The target is an NADPH-dependent FMN reductase-like domain-containing protein.

Target sequence: MSAVLLVHHAPSPRLRRILEALERGLAHPELEGVEVESVPALATTDDHVLRADGYVLLTPANFGYMSGALKHFFDRTYYTCEGAVAGRPFALCVHGDDDTSGAVTSVERITTGWDLRPVAPALHLTGEPGGEDLDAASEIAATVAAHLLG

Starting minibinder: SEAARRQALVDKLKEIYGNRFRDKLRRNPGASFAGKDRALVRLRAQLEGVLARKGLDTPSVAAQVDALFAQLYREGRQ

Modelled complex:
Amino acid sequence: MSAVLLVHHAPSPRLRRILEALERGLAHPELEGVEVESVPALATTDDHVLRADGYVLLTPANFGYMSGALKHFFDRTYYTCEGAVAGRPFALCVHGDDDTSGAVTSVERITTGWDLRPVAPALHLTGEPGGEDLDAASEIAATVAAHLLG
Amino acid sequence: SEAARRQALVDKLKEIYGNRFRDKLRRNPGASFAGKDRALVRLRAQLEGVLARKGLDTPSVAAQVDALFAQLYREGRQ
Repeated sequence: MSAVLLVHHAPSPRLRRILEALERGLAHPELEGVEVESVPALATTDDHVLRADGYVLLTPANFGYMSGALKHFFDRTYYTCEGAVAGRPFALCVHGDDDTSGAVTSVERITTGWDLRPVAPALHLTGEPGGEDLDAASEIAATVAAHLLG
Repeated sequence: SEAARRQALVDKLKEIYGNRFRDKLRRNPGASFAGKDRALVRLRAQLEGVLARKGLDTPSVAAQVDALFAQLYREGRQ
């Protein structure tokens, strides 16, 4: 049974709307047979990472960087998982009021160290999420699960 | 057979990505043509990426993807 781990930090209503869209994308009936674990970054362990087959990451962009919560997750899990998760598919979604590029860069330095395979370019969302933003979030999450089919 | 299993997976993936676009049309009947076209570009790239990763990106499958997205484009113009 294949599994997707959704690691998230969603402290605001806007981030929670995006989180819900990611979860809806993973819960689509056509993806039956792919299990989903949706876990806040501060509660996510190396065991969650090791037993999953693919990942979706959600963080706000804070001061040109990922959230402290997501960084803390990586600090706790990086060395245990290094060399053990190579080639697994992942997607990244970042939300901010302004420039999200620094947050994407900061996450990708770490996911590159795990040799994760991005399923698409990171999703950059700004301001109030609209219908297209939420559709894109659902799509990128579902695409991680689609990589695990078959 | 292996060929049948591979085609069944292609069919499943086509259904997933086709239905994602159709779901967008149902949820947002007032979407602009530009918005629909952007969605098709994303969905096609995502499907092609999955197919390539699985070694399913043969000329025959590429033709099936072309046909799928031609049909979805027509549906978005309804």

Every structure and every effect reported here comes from computational prediction, and none has been measured.

Benchmarked against the starting design, which is the running best at the outset, the N19H/R42N variant ranks lower for predicted binding. Asn19, on the binder's first helix, hydrogen-bonds to target Glu30, while Arg42, on the second, forms a salt bridge with target Glu139. The variant cannot be placed reliably on the target. A short, neutral asparagine cannot replace the ion pair, but either mutation could be responsible.

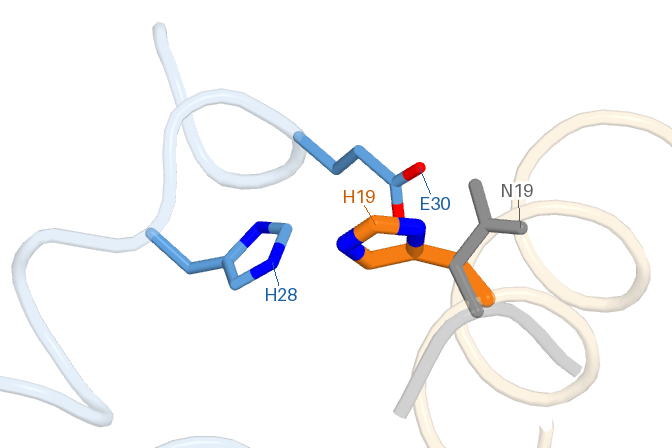
N19H beside target His28 and Glu30, with the old side chain in gray, the new one in orange and target residues in blue. Here and below, any dashes link polar atoms that lie close in one sampled model; the text follows the consensus of the predictions, so the two can differ.

The R27W variant is predicted to bind the target less tightly than the running best. Arg27, on the binder's first helix, pairs with target Asp135. Where the tryptophan would sit is uncertain, but its bulky ring carries no charge, so losing the salt bridge is a plausible cause.

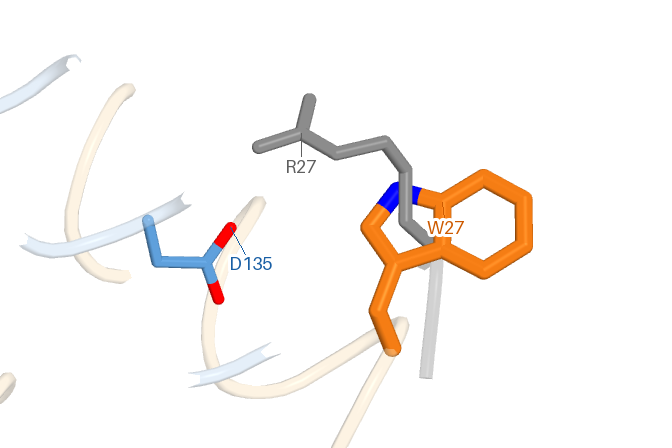
R27W laid onto the earlier design's pose, with target Asp135.

The L9R/Y17T design is flagged for a possible loss of predicted affinity. In the binder's first helix, Leu9 rests against the target's terminal Leu149 and Gly150, and Tyr17 hydrogen-bonds to target Thr143. The new contacts are unresolved. Arginine would bring charge to a nonpolar patch, and threonine, although it keeps a hydroxyl, probably lacks the reach of tyrosine.

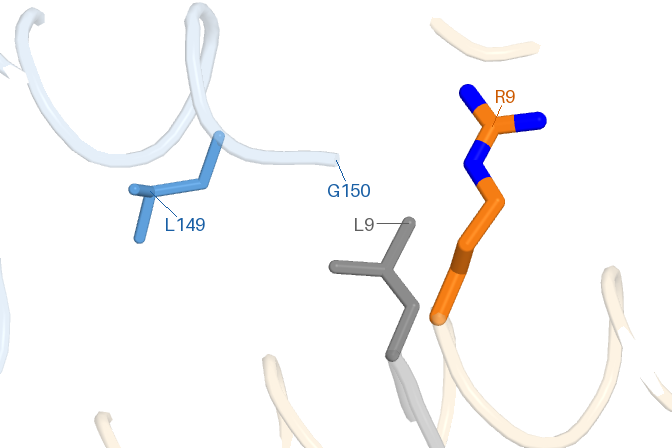
L9R with target Leu149 and Gly150.

Set against the running best, the L9M/I16S variant ranks lower for predicted binding. Binder Leu9 covers the end of the target chain and Ile16 lies against target Glu30, but neither replacement has a dependable position. Methionine remains hydrophobic, whereas serine gives up most of isoleucine's nonpolar surface, making I16S the likelier cause on chemical grounds alone.

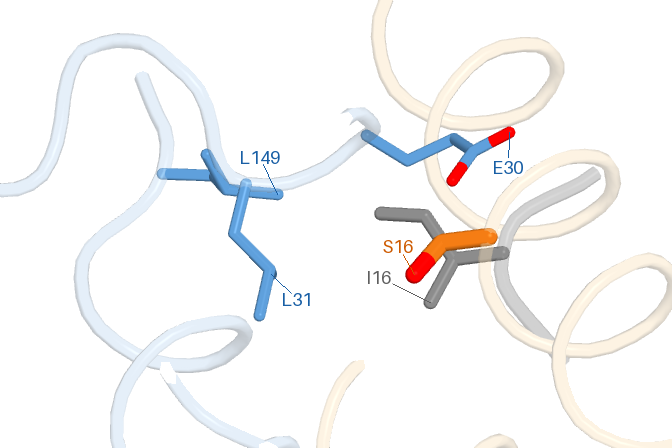
I16S with target Glu30, Leu31 and Leu149.

The complex between the target and the E15N/L43H variant is computed to be about as tight as that of the running best, and neither mutation is kept. Binder Glu15, on the first helix, sits near the like charge of target Glu30, and Leu43, on the second, leans on target Glu139. Relief of repulsion by asparagine may offset poorer packing by histidine, though without a trustworthy structure both mutations could equally be neutral.

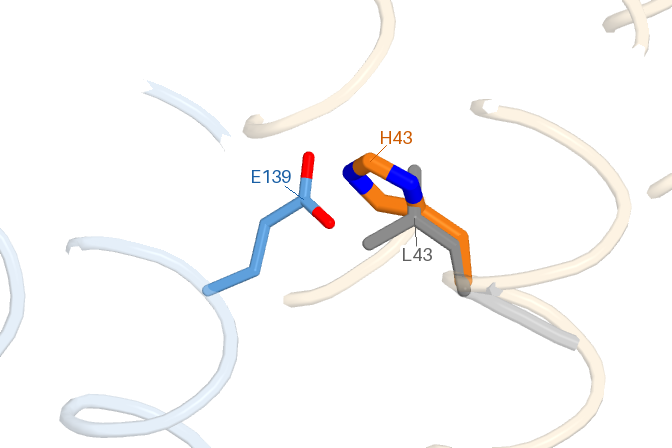
L43H with target Glu139.

R38H is flagged for a possible drop in predicted affinity. Arg38, on the binder's second helix, makes a salt bridge with target Glu132. The variant's geometry is uncertain, but histidine is shorter and mostly uncharged at neutral pH, so it is unlikely to sustain that pairing.

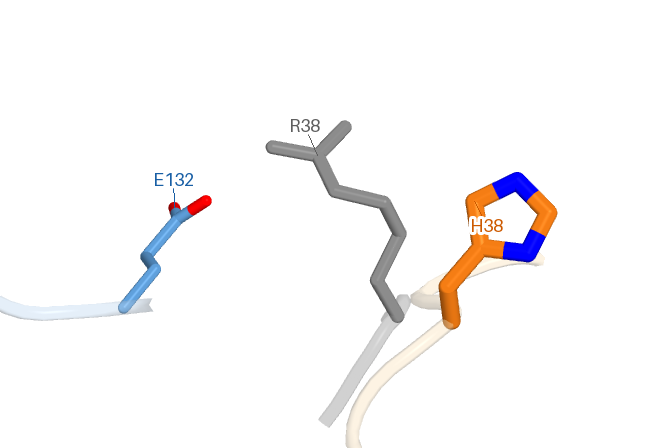
R38H with target Glu132.

Compared with the running best, the I16K/V50H variant ranks lower for modelled binding. Binder Ile16 contacts target Glu30, and Val50, on the second helix, fits against target Ala146 and His147. Lysine could in principle pair with Glu30, but no reliable arrangement emerges to support this. Exchanging branched hydrophobic side chains for polar ones may spoil the packing at either site.

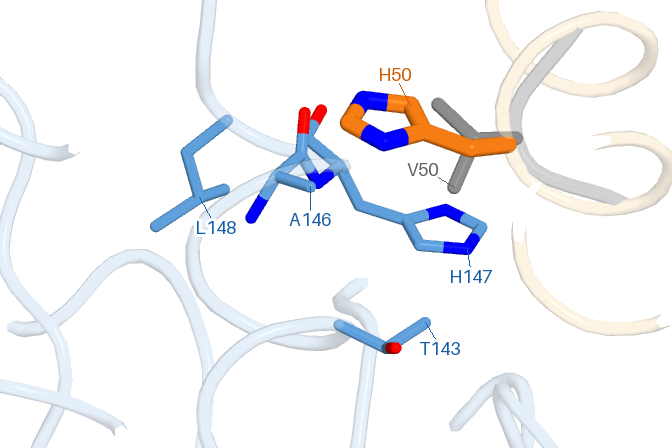
V50H laid onto the earlier design's pose, with target Thr143, Ala146, His147 and Leu148.

The Y17H variant is expected to form a looser complex with the target than the running best does. This design isolates binder Tyr17, the hydrogen-bond partner of target Thr143. Histidine can also form hydrogen bonds, but its placement is undetermined. Like the threonine tried earlier, it is shorter than tyrosine, which suggests that reach matters here.

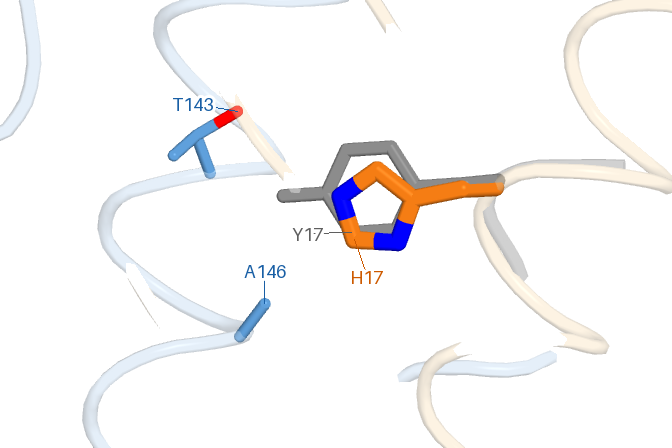
Y17H with target Thr143 and Ala146.

For R20E/L43F, the prediction flags a possible affinity loss. Binder Arg20, on the first helix, lies across target Ser138 and Ala142, while Leu43 meets target Glu139. The variant has no well-defined binding mode. Glutamate would put negative charge near an already acidic helix, and phenylalanine may be too bulky for the space leucine fills.

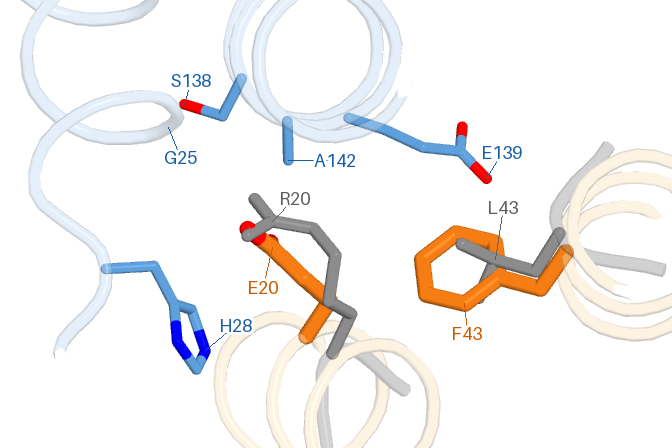
R20E and L43F with target Gly25, His28, Ser138, Glu139 and Ala142.

Benchmarked against the running best, the L43A/K54Y variant ranks lower for predicted binding. Lys54, on the binder's second helix, lies along target His147 and hydrogen-bonds to the backbone of His147 and Leu149. The new contacts cannot be assigned. A rigid tyrosine is unlikely to reproduce the bonds of a flexible lysine, and alanine would offer target Glu139 less surface than binder Leu43 does.

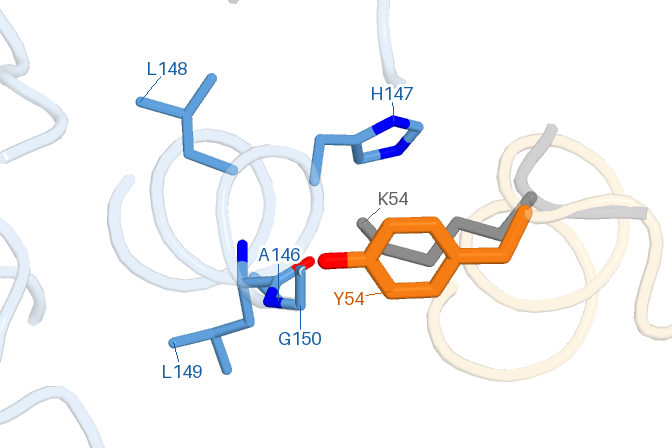
K54Y laid onto the earlier design's pose, with target Ala146, His147, Leu148, Leu149 and Gly150.

The R42E/Q46M variant is modelled as binding less tightly than the running best. On the binder's second helix, Arg42 pairs with target Glu139 and Gln46 hydrogen-bonds to target Thr143. Although the variant's structure is uncertain, the charge reversal would turn attraction into repulsion, and methionine lacks glutamine's amide. Both designs that remove Arg42 thus fare worse, but each carries another mutation.

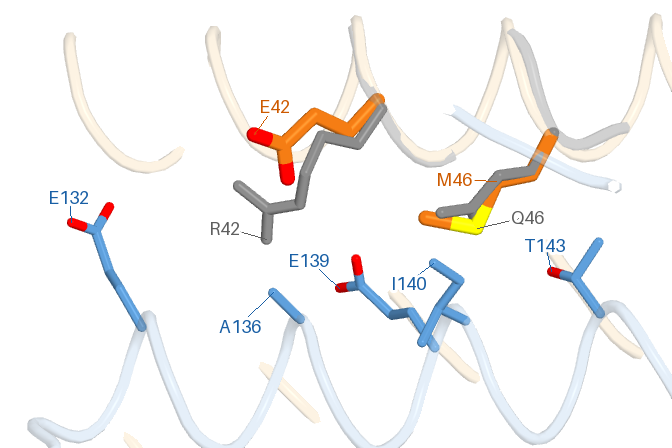
R42E and Q46M laid onto the earlier design's pose, with target Glu132, Ala136, Glu139, Ile140 and Thr143.

For E15R, the prediction flags a possible affinity gain, and a large one, making this design the running best. Where binder Glu15 holds a negative charge close to target Glu30, Arg15 forms a salt bridge with it. One mutation thus appears both to remove a repulsion and to add an attraction. The earlier asparagine, tested alongside L43H, could not have supplied the ion pair.

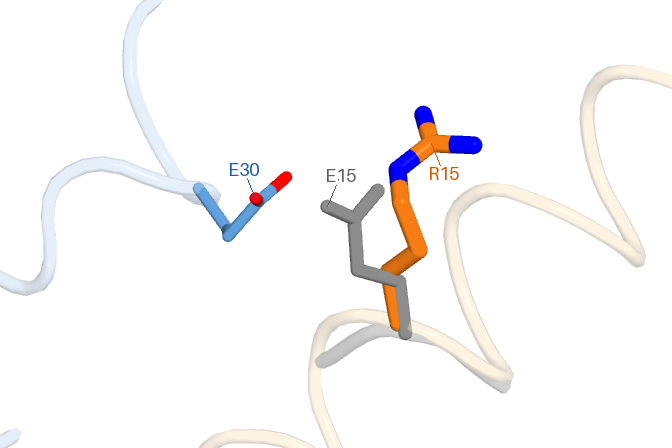
E15R with target Glu30.

Against the running best, which now carries Arg15, the G35A variant ranks about equally for predicted binding and is set aside. Gly35, on the binder's second helix, has no consistent contact with the target, and alanine only grazes target Glu132. Binder Arg20 also registers a contact with target Ala142. The added methyl group seems too peripheral to matter.

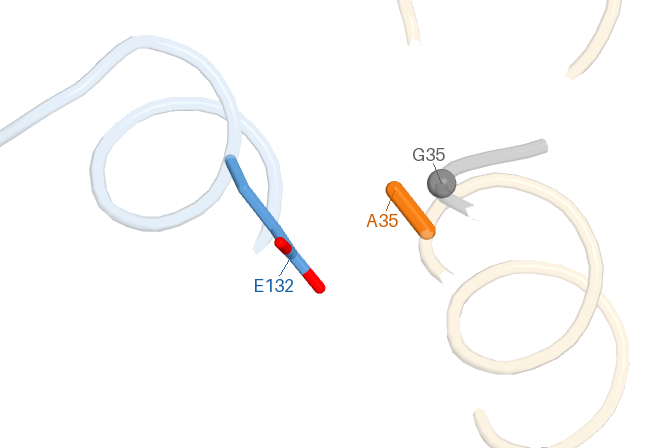
G35A with target Glu132.

The complex between the target and the K24S variant is predicted to be far tighter than that of the running best, and the mutation is carried forward. Lys24, on the binder's first helix, forms salt bridges with target Asp135 and Glu139. Serine trades these for a hydrogen bond to Asp135. Meanwhile, Asn28 in the binder's loop gains a hydrogen bond to Asp135 and contact with target Gly131, and binder Arg20 settles against target Ala142. The smaller side chain may let its neighbours approach the target more closely, which would explain how giving up salt bridges can pay.

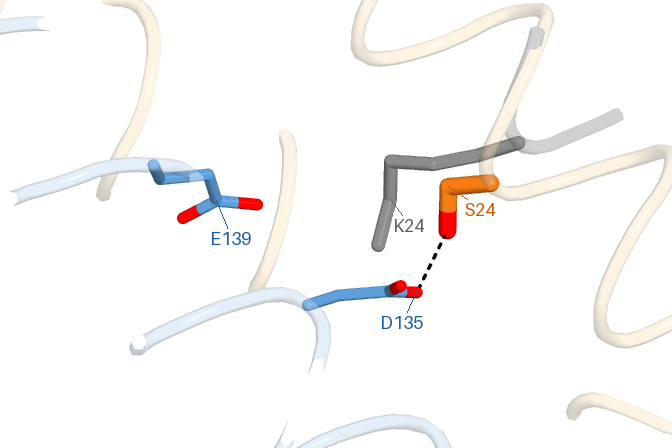
K24S with target Asp135 and Glu139.

The R20M/R53A design is flagged for a possible gain in predicted affinity and becomes the running best. Binder Arg20 touches target Ser138, Glu139 and Ala142, and methionine keeps the contacts with Glu139 and Ala142 using an uncharged, flexible chain. On the second helix, Arg53 hydrogen-bonds to the backbone of target Gly87 and rests on His147, whereas alanine merely brushes target Arg117 and His147. Elsewhere, binder Ile16 gains packing against target His28 and Leu31, and binder Arg27 against target Arg24.

Methionine may be easier to bury against Ala142 than a charged arginine. Removing Arg53 may also ease repulsion from target Arg117, which lies close to it in the starting design. Because the mutations arrive together, neither can be credited alone.

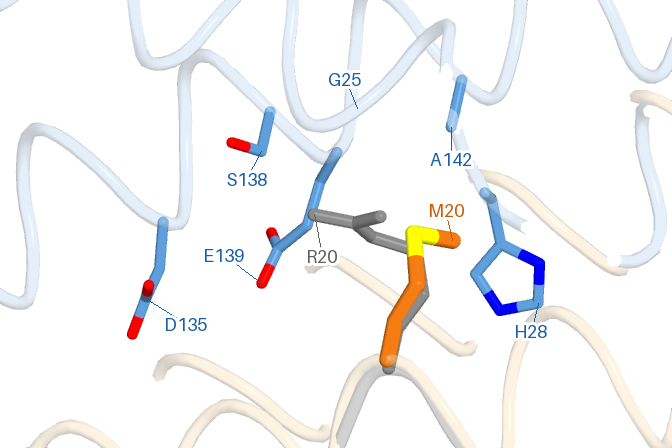
R20M with target Gly25, His28, Asp135, Ser138, Glu139 and Ala142.

Benchmarked against the running best, the K12W/M20E variant ranks far lower for predicted binding. On the binder's first helix, Lys12 lies against target Glu30 and Met20 against target Glu139 and Ala142. The variant cannot be positioned with confidence. Tryptophan removes a positive charge beside Glu30, and glutamate would press a carboxylate toward Glu139. Glutamate at position 20 again accompanies a loss, although again with a partner mutation.

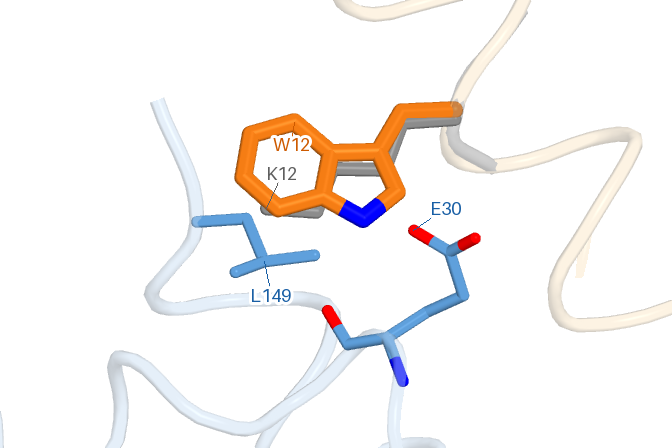
K12W laid onto the earlier design's pose, with target Glu30 and Leu149.

The I16L/V50E variant is predicted to bind about as tightly as the running best and does not replace it. Binder Leu16 meets the same target residues as isoleucine: His28, Glu30 and Leu31. Glu50 gives up valine's contact with target Ala146, lies against Thr143 and His147, and hydrogen-bonds to both the side chain and the backbone of His147.

Other contacts shift as well. Binder Lys12 exchanges packing for a salt bridge with target Glu30, while binder Asp23 and Lys54 gain hydrogen bonds to target His28 and the Ala146 backbone, respectively. Binder Gln46, however, loses its hold on target Thr143. The gains and losses appear to cancel.

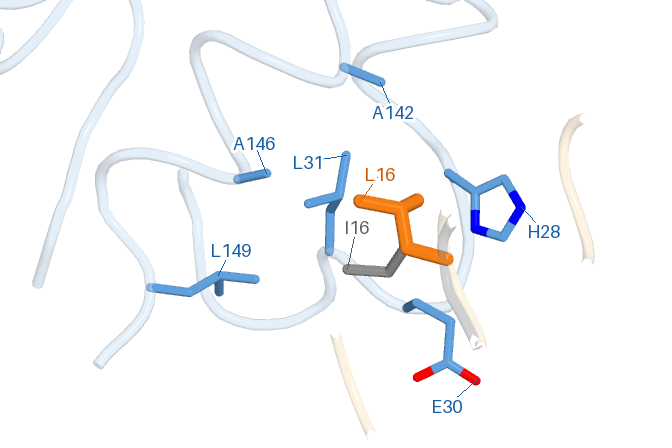
I16L with target His28, Glu30, Leu31, Ala142, Ala146 and Leu149.

The best design overall carries E15R, R20M, K24S and R53A. It ranks far above the start for predicted binding, and its interface is modelled with confidence.

Final sequence: SEAARRQALVDKLKRIYGNMFRDSLRRNPGASFAGKDRALVRLRAQLEGVLAAKGLDTPSVAAQVDALFAQLYREGRQ

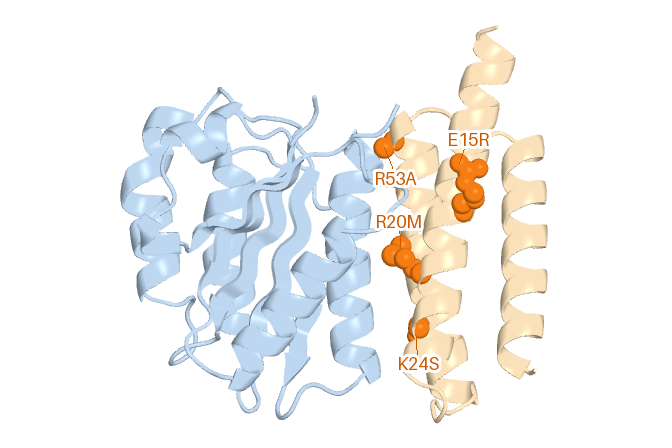
The whole final complex, with the target in pale blue, the binder in pale orange and the side chains that differ from the start as orange spheres.

The predictions favor a binder that meets this target's acidic residues with well-placed positive charge: Arg15 for target Glu30, Arg27 for Asp135, Arg38 for Glu132, and Arg42 for Glu132 and Glu139. Single mutations support the first three. Binder position 24 is the exception, where a small serine is preferred to lysine and shares target Asp135 with binder Asn28.

Around these charges, the favored design uses nonpolar side chains for packing: Leu9 at the end of the target chain, Ile16 on the target loop bearing His28 and Leu31, and Met20, Leu43 and Val50 along the target helix bearing Glu139 and His147. Leucine at 16 and glutamate at 50 are tolerated together, and alanine suffices at 53 in the company of Met20. Long polar side chains supply hydrogen bonds, from Tyr17 and Gln46 to target Thr143 and from Lys54 to the target's backbone.

The predictions argue against glutamate at binder position 15, a shorter side chain at 17, and loss of the arginine at 27 or 38. With less certainty, since the evidence comes from paired mutations, they also disfavor glutamate at 20 or 42 and polar or charged replacements at 9 and 16.